The target is a carboxypeptidase regulatory-like domain-containing protein from Pirellulaceae.

Target sequence: MTGVVTKDGEPLGSVMVFFMPDPEKGNDGSMSRATTDSEGRYSLVFTGDGSTPGAVVGWHCVTVEDIASENFRGAGRPPEPRVGGVYMDPSHTPLKVEVVDGEQTIDLEVVGK

Starting nanobody, numbered sequentially along the chain: EVQLVESGGGLVQPGGSLRLSCAASGFTFSRAIMAWFRQAPGKEREFVAESYGSLLKTYGASVVGRFTMSRDDSKNTVYLQMNSLRAEDTAVYYCAALDVLLGRLAFSYWGQGTLVTVSS

This is the structural model for those sequences.
């Protein structure tokens, strides 16, 4: 499972994505995660050993956390996060995706403030 | 130096409850994914629960609805509340940590484990 994260059409690097099985759609199990590269690309791995590719089959709520501001080393205050709080809340995230069996590419778009 | 120290294991009857603790040091706790795994004799290690921040919690299918993970950032400690215990829950339980700021996806830090035995 791979894809690209964009914000307003531009690649969004240095974010962590979580694919959480959606219990309201009857899905459960381990979540999957990835960190995006500078071109916004990610490749999911299961929580377990952190190296097994993929995610459980079924519907997921997807959250996105901006980790670039956590790595800020400049003077002054770190930059504001690039991702709105709704994307960090699994109950309210607009990112809902269905993982299917086999090779899959899921692109994610973050919109707004 | 990173340390993860589990405690709270023991012998309990089926249907009983136990709370495990994992005290952490040597890394930025607020930026860590914390997890519980378990391994029964002769079996592969199994994911039990994980938590990141206050909002992200997931559980393995075999324990969902029975186990609850929580964290206390003021004490750098995570807990696993295990209710409605079954014989199949017998295992060594391990605490694990992953530092999100390093961008790593695999758990890099592991405790020594605490034994839970569920037997009548």
């Amino acid at each position: 499972m791979t894809g690209v994260v964009t914000k307003d059409g531009e690649p969004l690097g240095s974010v962590m994505v979580f694919f959480m099985p959606d219990p309201e759609k009857g899905n459960d199990g381990s979540m999957s995660r990835a960190t995006t590269d500078s071109e916004g690309r990610y490749s999911l791995v299961f929580t377990g050993d952190g190296s097994t590719p993929g995610a459980v089959v079924g519907w997921h709520c997807v959250t996105v956390e901006d980790i670039a501001s956590e790595n800020f080393r400049g003077a002054g205050r770190p930059p504001e996060p690039r991702v709105g709080g709704v994307y960090m809340d699994p109950s309210h995230t607009p990112l809902k995706v269905e993982v299917v069996d086999g090779e899959q590419t899921i692109d994610l778009e973050v919109v707004g403030k | 130096e990173v340390q993860l120290v589990e405690s709270g294991g023991g012998l309990v009857q089926p249907g009983g409850s136990l709370r495990l603790s994992c005290a952490a040091s040597g890394f930025t706790f607020s930026r860590a994914i914390m997890a519980w795994f378990r391994q029964a004799p002769g079996k592969e290690r199994e994911f039990v629960a994980e938590s990141y921040g206050s909002l992200l919690k997931t559980y393995g299918a075999s324990v969902v609805g029975r186990f609850t993970m929580s964290r206390d950032d003021s004490k750098n400690t995570v807990y696993l509340q295990m209710n409605s215990l079954r014989a199949e829950d017998t295992a060594v339980y391990y605490c694990a940590a992953l530092d999100v700021l390093l961008g790593r996806l695999a758990f890099s830090y592991w405790g020594q484990g605490t034994l839970v035995t569920v037997s009548s």

All structures and binding changes here are computed predictions, not measurements.

Does binding rise after Y52R+R104P?

Prediction: Yes, it rises. In the binder's CDR2, Y52 hydrogen-bonds to target E65, whereas R52 forms a salt bridge with that carboxylate and still lies against target F18. In CDR3, R104 only grazes target M16, and P104 makes no lasting contact, though proline may stiffen the loop. Either mutation could be responsible, and both enter the baseline.

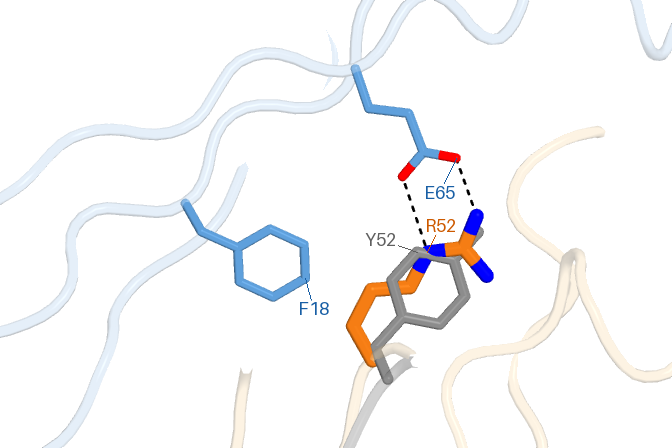
Binder mutation Y52R beside target F18 and E65, with the old side chain gray, the new one orange and target residues blue. Dashes in these pictures mark polar contacts in a single prediction; some don't hold up in repeat predictions, and the text doesn't count them.

Would I33R+L101V count as affinity maturation?

Prediction: No, affinity erodes sharply, and no reliable binding arrangement emerges. Binder I33, in CDR1, rests against target R33, and binder L101, in CDR3, against target E70. The new arginine would face another positive charge, and valine shortens the reach toward E70. Repulsion is plausible, but the two effects are not separated.

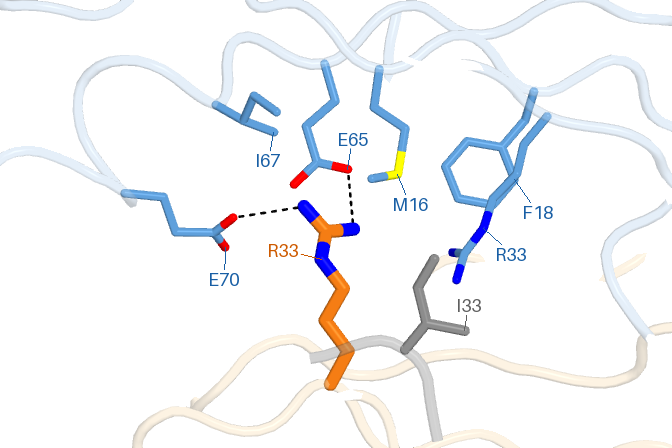
Binder mutation I33R with target M16, F18, R33, E65, I67 and E70.

Before I order L55Y+L56E, does it hurt binding?

Prediction: Yes, binding suffers badly, with no dependable placement on the target. In CDR2, binder L55 contacts target D89 and P90, while L56 sits on a hydrophobic patch of target F18, M20, M31 and P90. Burying a carboxylate there is probably costly, although the bulkier tyrosine may contribute.

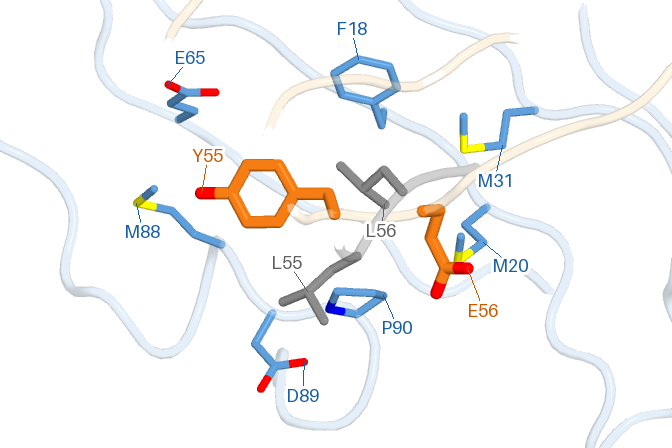
Binder mutations L55Y+L56E, overlaid on the earlier pose, with target F18, M20, M31, E65, M88, D89 and P90.

Could E50M strengthen the binder's hold on the target?

Prediction: No, it likely weakens it greatly, and the modelled complex becomes uncertain. Binder E50, in CDR2, forms a salt bridge with target R33, touches T47 and hydrogen-bonds to the G48 backbone. Methionine is similar in size but cannot replace those polar interactions, so this lone mutation suggests that the carboxylate matters.

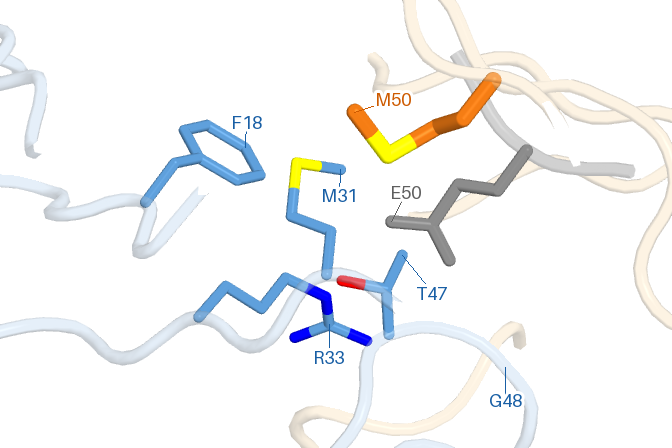
Binder mutation E50M with target F18, M31, R33, T47 and G48.

Does binding get worse or better with L56F+L98R+G103T?

Prediction: Much worse, most likely, with no convincing docked structure. Binder L56 fits the target's hydrophobic patch, where a rigid ring may be awkward. In CDR3, L98 brushes target R33, so arginine could introduce repulsion. Binder G103 has no persistent contact, but threonine would restrict its backbone. Any of these could explain the loss.

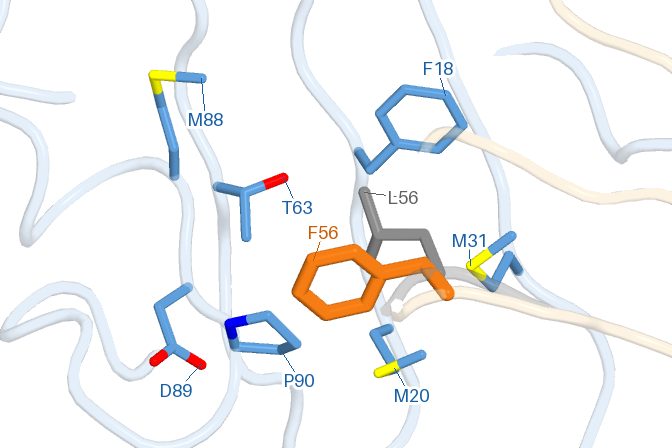
Binder mutation L56F, overlaid on the earlier pose, with target F18, M20, M31, T63, M88, D89 and P90.

My budget covers only variants that improve binding. Does E50R+Y59H+A106P qualify?

Prediction: It doesn't; binding drops steeply, and the binder cannot be placed with confidence. Binder Y59 only skims target S30, as binder A106 does target D49. E50R, however, turns the salt-bridge partner of target R33 into a like charge. Given the E50M result, it is the leading suspect.

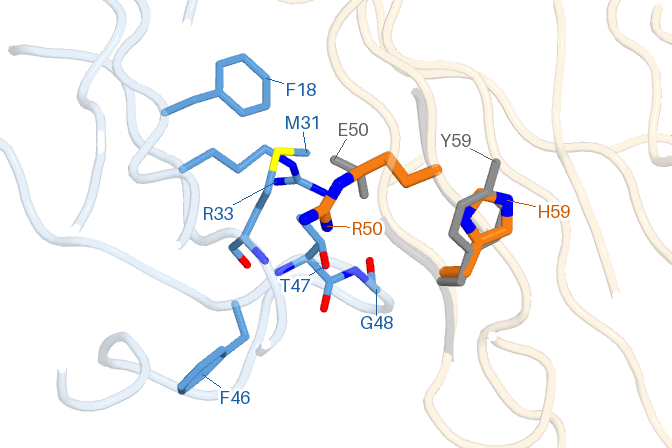
Binder mutations E50R+Y59H, overlaid on the earlier pose, with target F18, M31, R33, F46, T47 and G48.

Does T58S+L101M raise binding?

Prediction: No, it falls a long way. Binder T58, in CDR2, nestles against target M31 and T47, while serine, lacking the methyl group, makes only glancing contact with G29, S30 and M31. Binder M101 keeps leucine's contact with target E70 and adds a backbone hydrogen bond to N71, but binder R31 loses E70. Looser packing may outweigh the new bond.

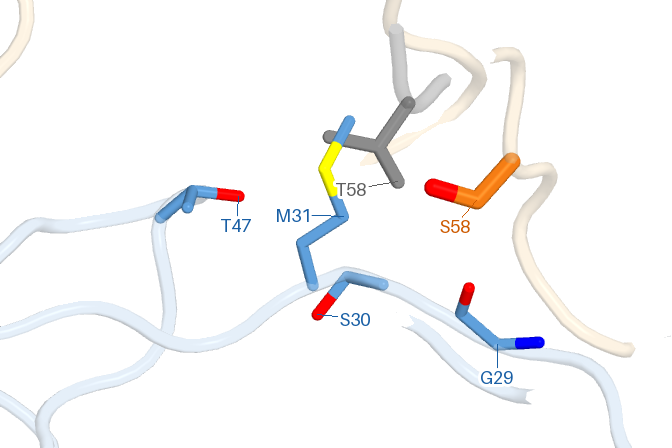
Binder mutation T58S with target G29, S30, M31 and T47.

Is R31E+A106V an affinity-maturing change?

Prediction: No, affinity declines heavily, leaving no trustworthy complex. Binder R31, in CDR1, lies against target E70, so glutamate would bring like charges together. Binder A106 sits at the edge of target D49, where branched valine might crowd the loop. The variant cannot tell these explanations apart.

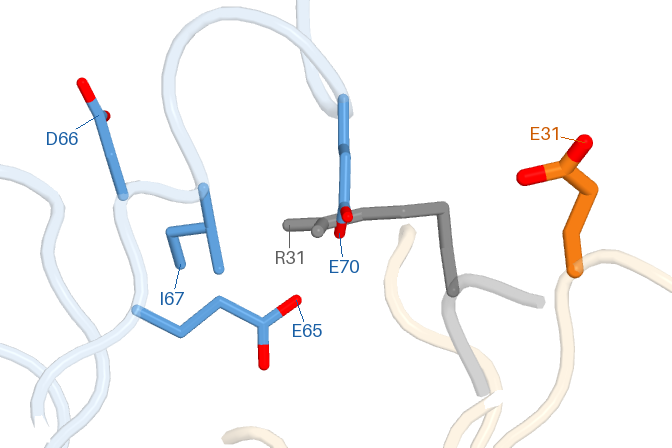
Binder mutation R31E with target E65, D66, I67 and E70.

Would ordering K57V+A106Y mean giving up binding?

Prediction: Yes, a great deal, and the binder finds no clear position. Binder K57, in CDR2, hardly reaches target M31, and A106 hardly reaches target D49, so the old contacts explain little. Every enlargement of binder 106 so far has accompanied a large predicted loss, hinting at limited room, though none was tested alone.

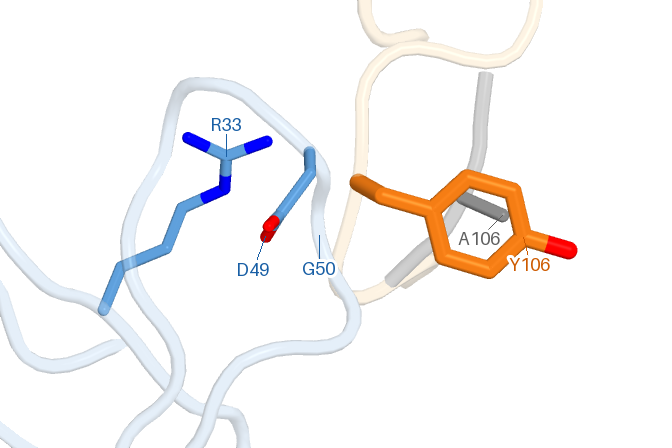
Binder mutation A106Y with target R33, D49 and G50.

Could R52Y+L101H+F107E boost binding?

Prediction: No, binding likely stays level. Binder Y52 trades the salt bridge with target E65 for a hydrogen bond. H101 keeps leucine's contact with target E70, hydrogen-bonds to it and reaches M16. Binder E107 gives up phenylalanine's faint contacts with target R33 and G48. The binder also shifts, moving its framework F47 from target G48 to G29 and S30. Gains and losses may cancel, and the baseline stands.

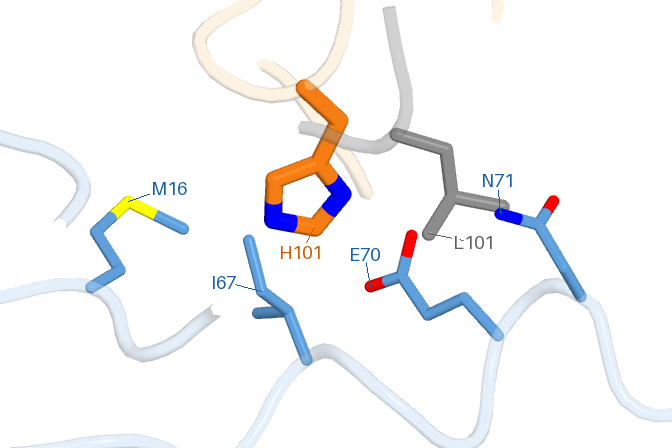
Binder mutation L101H with target M16, I67, E70 and N71.

Is binding worse or better with R52Y+L105Q+A106G?

Prediction: Better, most likely, and this becomes the baseline. Binder Y52 replaces the salt bridge to target E65 with a hydrogen bond and lies against both M16 and F18. In CDR3, Q105 retains the backbone hydrogen bond to target R33 but sheds leucine's contacts with A34 and T35. Where alanine only skirted target D49, G106 forms a backbone-to-backbone hydrogen bond.

The binder shifts again, bringing its I33 to target T47 and its F47 to target G29 and S30. Glycine may let CDR3 approach more closely, but no mutation can be credited individually.

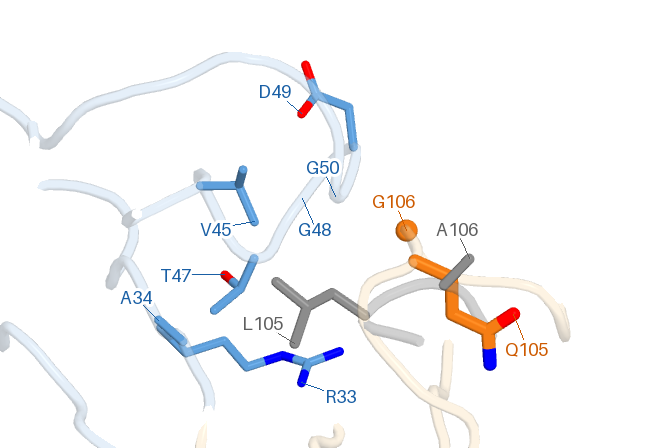
Binder mutations L105Q+A106G with target R33, A34, V45, T47, G48, D49 and G50.

If I can pay only for improved binding, does I33L make the cut?

Prediction: It doesn't; binding is flat. Binder I33 touches target F18 and T47, and leucine keeps only T47. Meanwhile binder R31 gains a salt bridge with target E70, perhaps compensating. The position seems to tolerate a similar hydrophobic side chain, and the baseline keeps isoleucine.

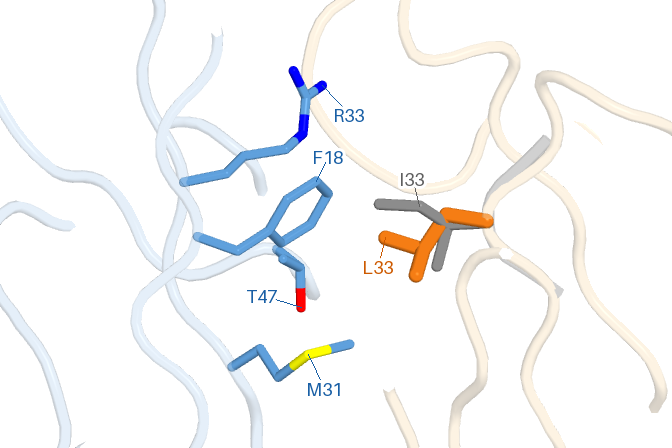
Binder mutation I33L with target F18, M31, R33 and T47.

Does binding go up after L55K+L56I+P104F?

Prediction: No, it goes far down. Binder K55 gains a salt bridge with target D89 but loses P90, and I56 touches the same patch as leucine. F104 contacts target A34 and T35, whereas proline lay loosely by R33 and G50. Hydrogen bonds from binder T58 to target G29 and from binder G106 to target D49 disappear, suggesting that the new side chains unsettle both loops.

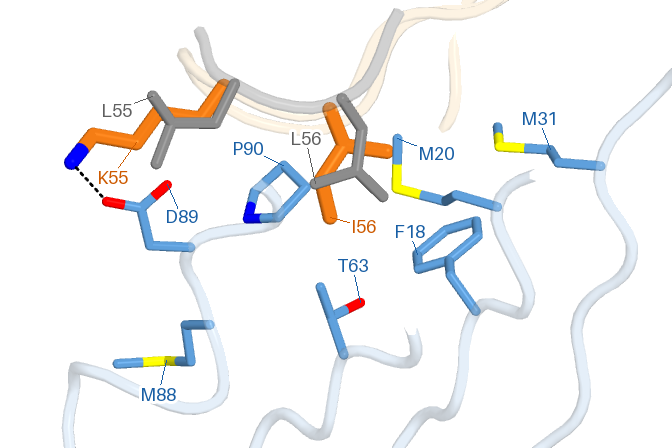
Binder mutations L55K+L56I with target F18, M20, M31, T63, M88, D89 and P90.

Would L98Q mature the binder's affinity?

Prediction: Yes, affinity improves, and Q98 joins the baseline. Binder L98 makes only marginal contact with target R33 and T47. Glutamine hydrogen-bonds to R33 and to the T47 backbone, and binder I33 and V100 gain contact with target R33. Binder E50 and G106 lose their hydrogen bonds to target S30 and D49, respectively. A neutral amide seems to suit this polar spot, since it can engage the arginine without repelling it.

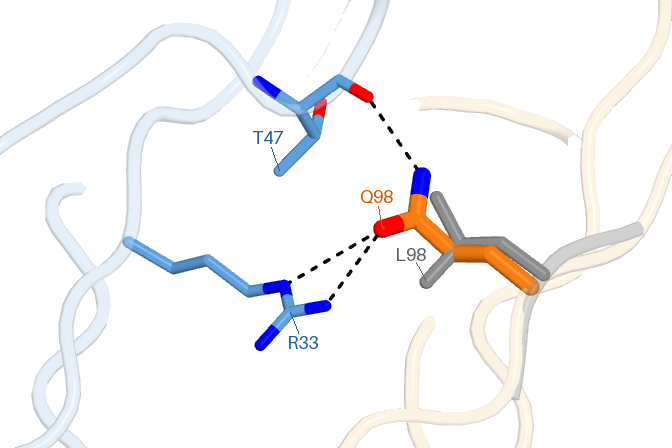
Binder mutation L98Q with target R33 and T47.

Before K57S goes on the order sheet, does it harm binding?

Prediction: No, it is essentially neutral. Lysine and serine at binder 57 both make only slight contact with target M20, so the long, charged side chain appears to add little. The baseline keeps K57.

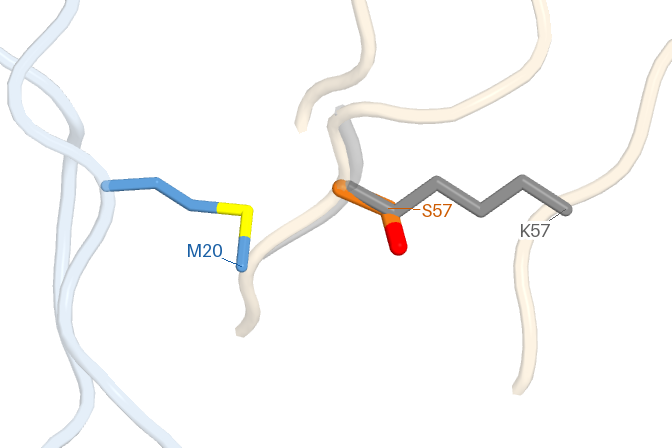
Binder mutation K57S with target M20.

Might R31K+L55K tighten binding?

Prediction: No, binding likely holds steady. Binder K31 still touches target E70, but its salt bridge goes to E65, where arginine's went to E70. Binder K55 preserves leucine's contacts with target D89 and P90 and adds a salt bridge to D89. That pairing brings no net predicted gain here, perhaps because water competes for the charges. Neither mutation is kept.

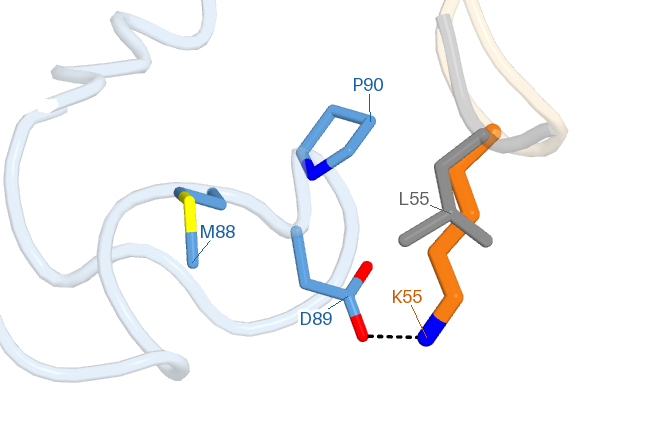
Binder mutation L55K with target M88, D89 and P90.

Which way does binding move with L55K+T58V+F107Y?

Prediction: Strongly downward, most likely. Binder K55 again pairs with target D89, and Y107 contacts target G48 as phenylalanine did. Binder V58 still touches target S30 and M31 but lacks threonine's hydroxyl and loses the hydrogen bond to the G29 backbone. Binder F47 and Y59 also lose G29, and V100 loses its backbone bond to target R33. Since L55K was tolerated in the previous variant, T58V is the likeliest cause, though F107Y is not excluded.

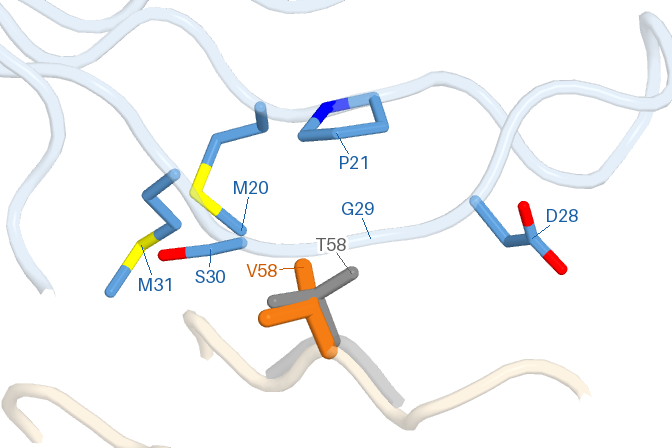
Binder mutation T58V with target M20, P21, D28, G29, S30 and M31.

With funds only for better binding, does F107P qualify?

Prediction: It doesn't; binding goes down. Binder F107, in CDR3, rests on target G48, while proline has no stable contact. Binder F37 picks up G48, but binder R31 and P104 lose target E70 and G50, respectively. Because glutamate at 107 also lacked contact in an earlier, neutral variant, proline's backbone constraint may matter as well.

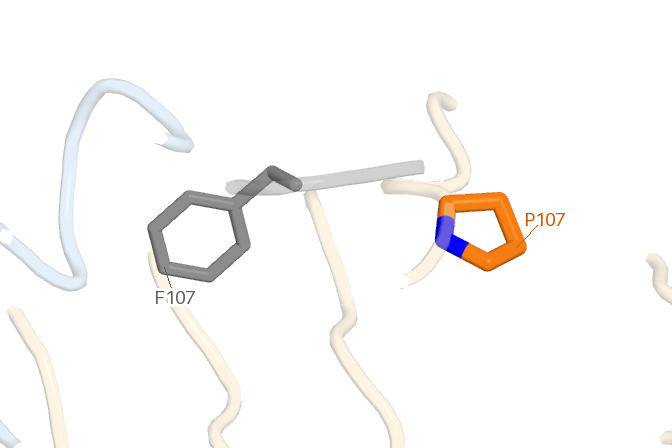
Binder mutation F107P, with the earlier binder overlaid on the new pose and no target residue near enough to draw.

The best design overall carries L98Q+R104P+L105Q+A106G, with position 52 back to tyrosine. Its modelled interface is confident, and it is predicted to bind far better than the start.

Final sequence: EVQLVESGGGLVQPGGSLRLSCAASGFTFSRAIMAWFRQAPGKEREFVAESYGSLLKTYGASVVGRFTMSRDDSKNTVYLQMNSLRAEDTAVYYCAAQDVLLGPQGFSYWGQGTLVTVSS

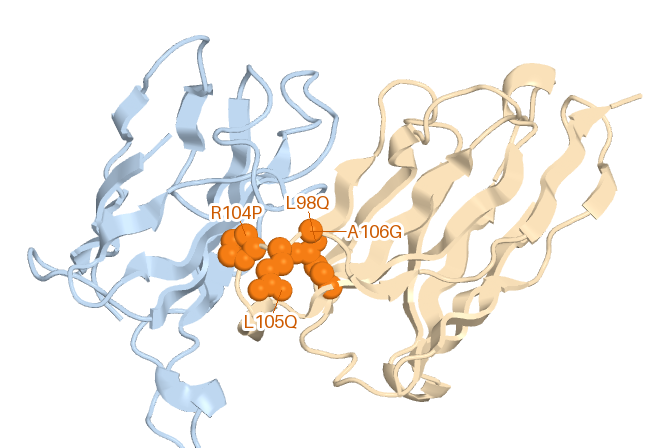
The whole final complex, with the target pale blue, the binder pale orange and side chains that differ from the start as orange spheres.

Against this target, the predictions favor polar partners around its R33 and T47. Binder Q98 bonds to both and is the only improvement traced to a single mutation. Binder E50 bonds to target T47 and the M31 backbone, while the backbones of binder V100 and G103 engage target R33. Proline at binder 104 and glycine at 106 appear to suit this loop, although each arrived with other mutations.

They also favor leucine at binder 56 for the target's F18, M20, M31 and P90 patch, an aliphatic side chain at binder 33, and tyrosine at 52 to cover target M16 and F18 while bonding to E65. Threonine at binder 58 supplies both packing and a hydroxyl for the target's G29 backbone. A positive charge at binder 31 complements target E65 and E70, and F107 covers target G48. Binder 55 and 57 seem more forgiving.

The predictions argue against replacing binder E50 or putting proline at 107. More tentatively, since the evidence comes from combined mutations, they discourage added positive charge near target R33, negative charge near target E70 or on the hydrophobic patch, substitutions at binder 56 and 58, and bulk at binder 106.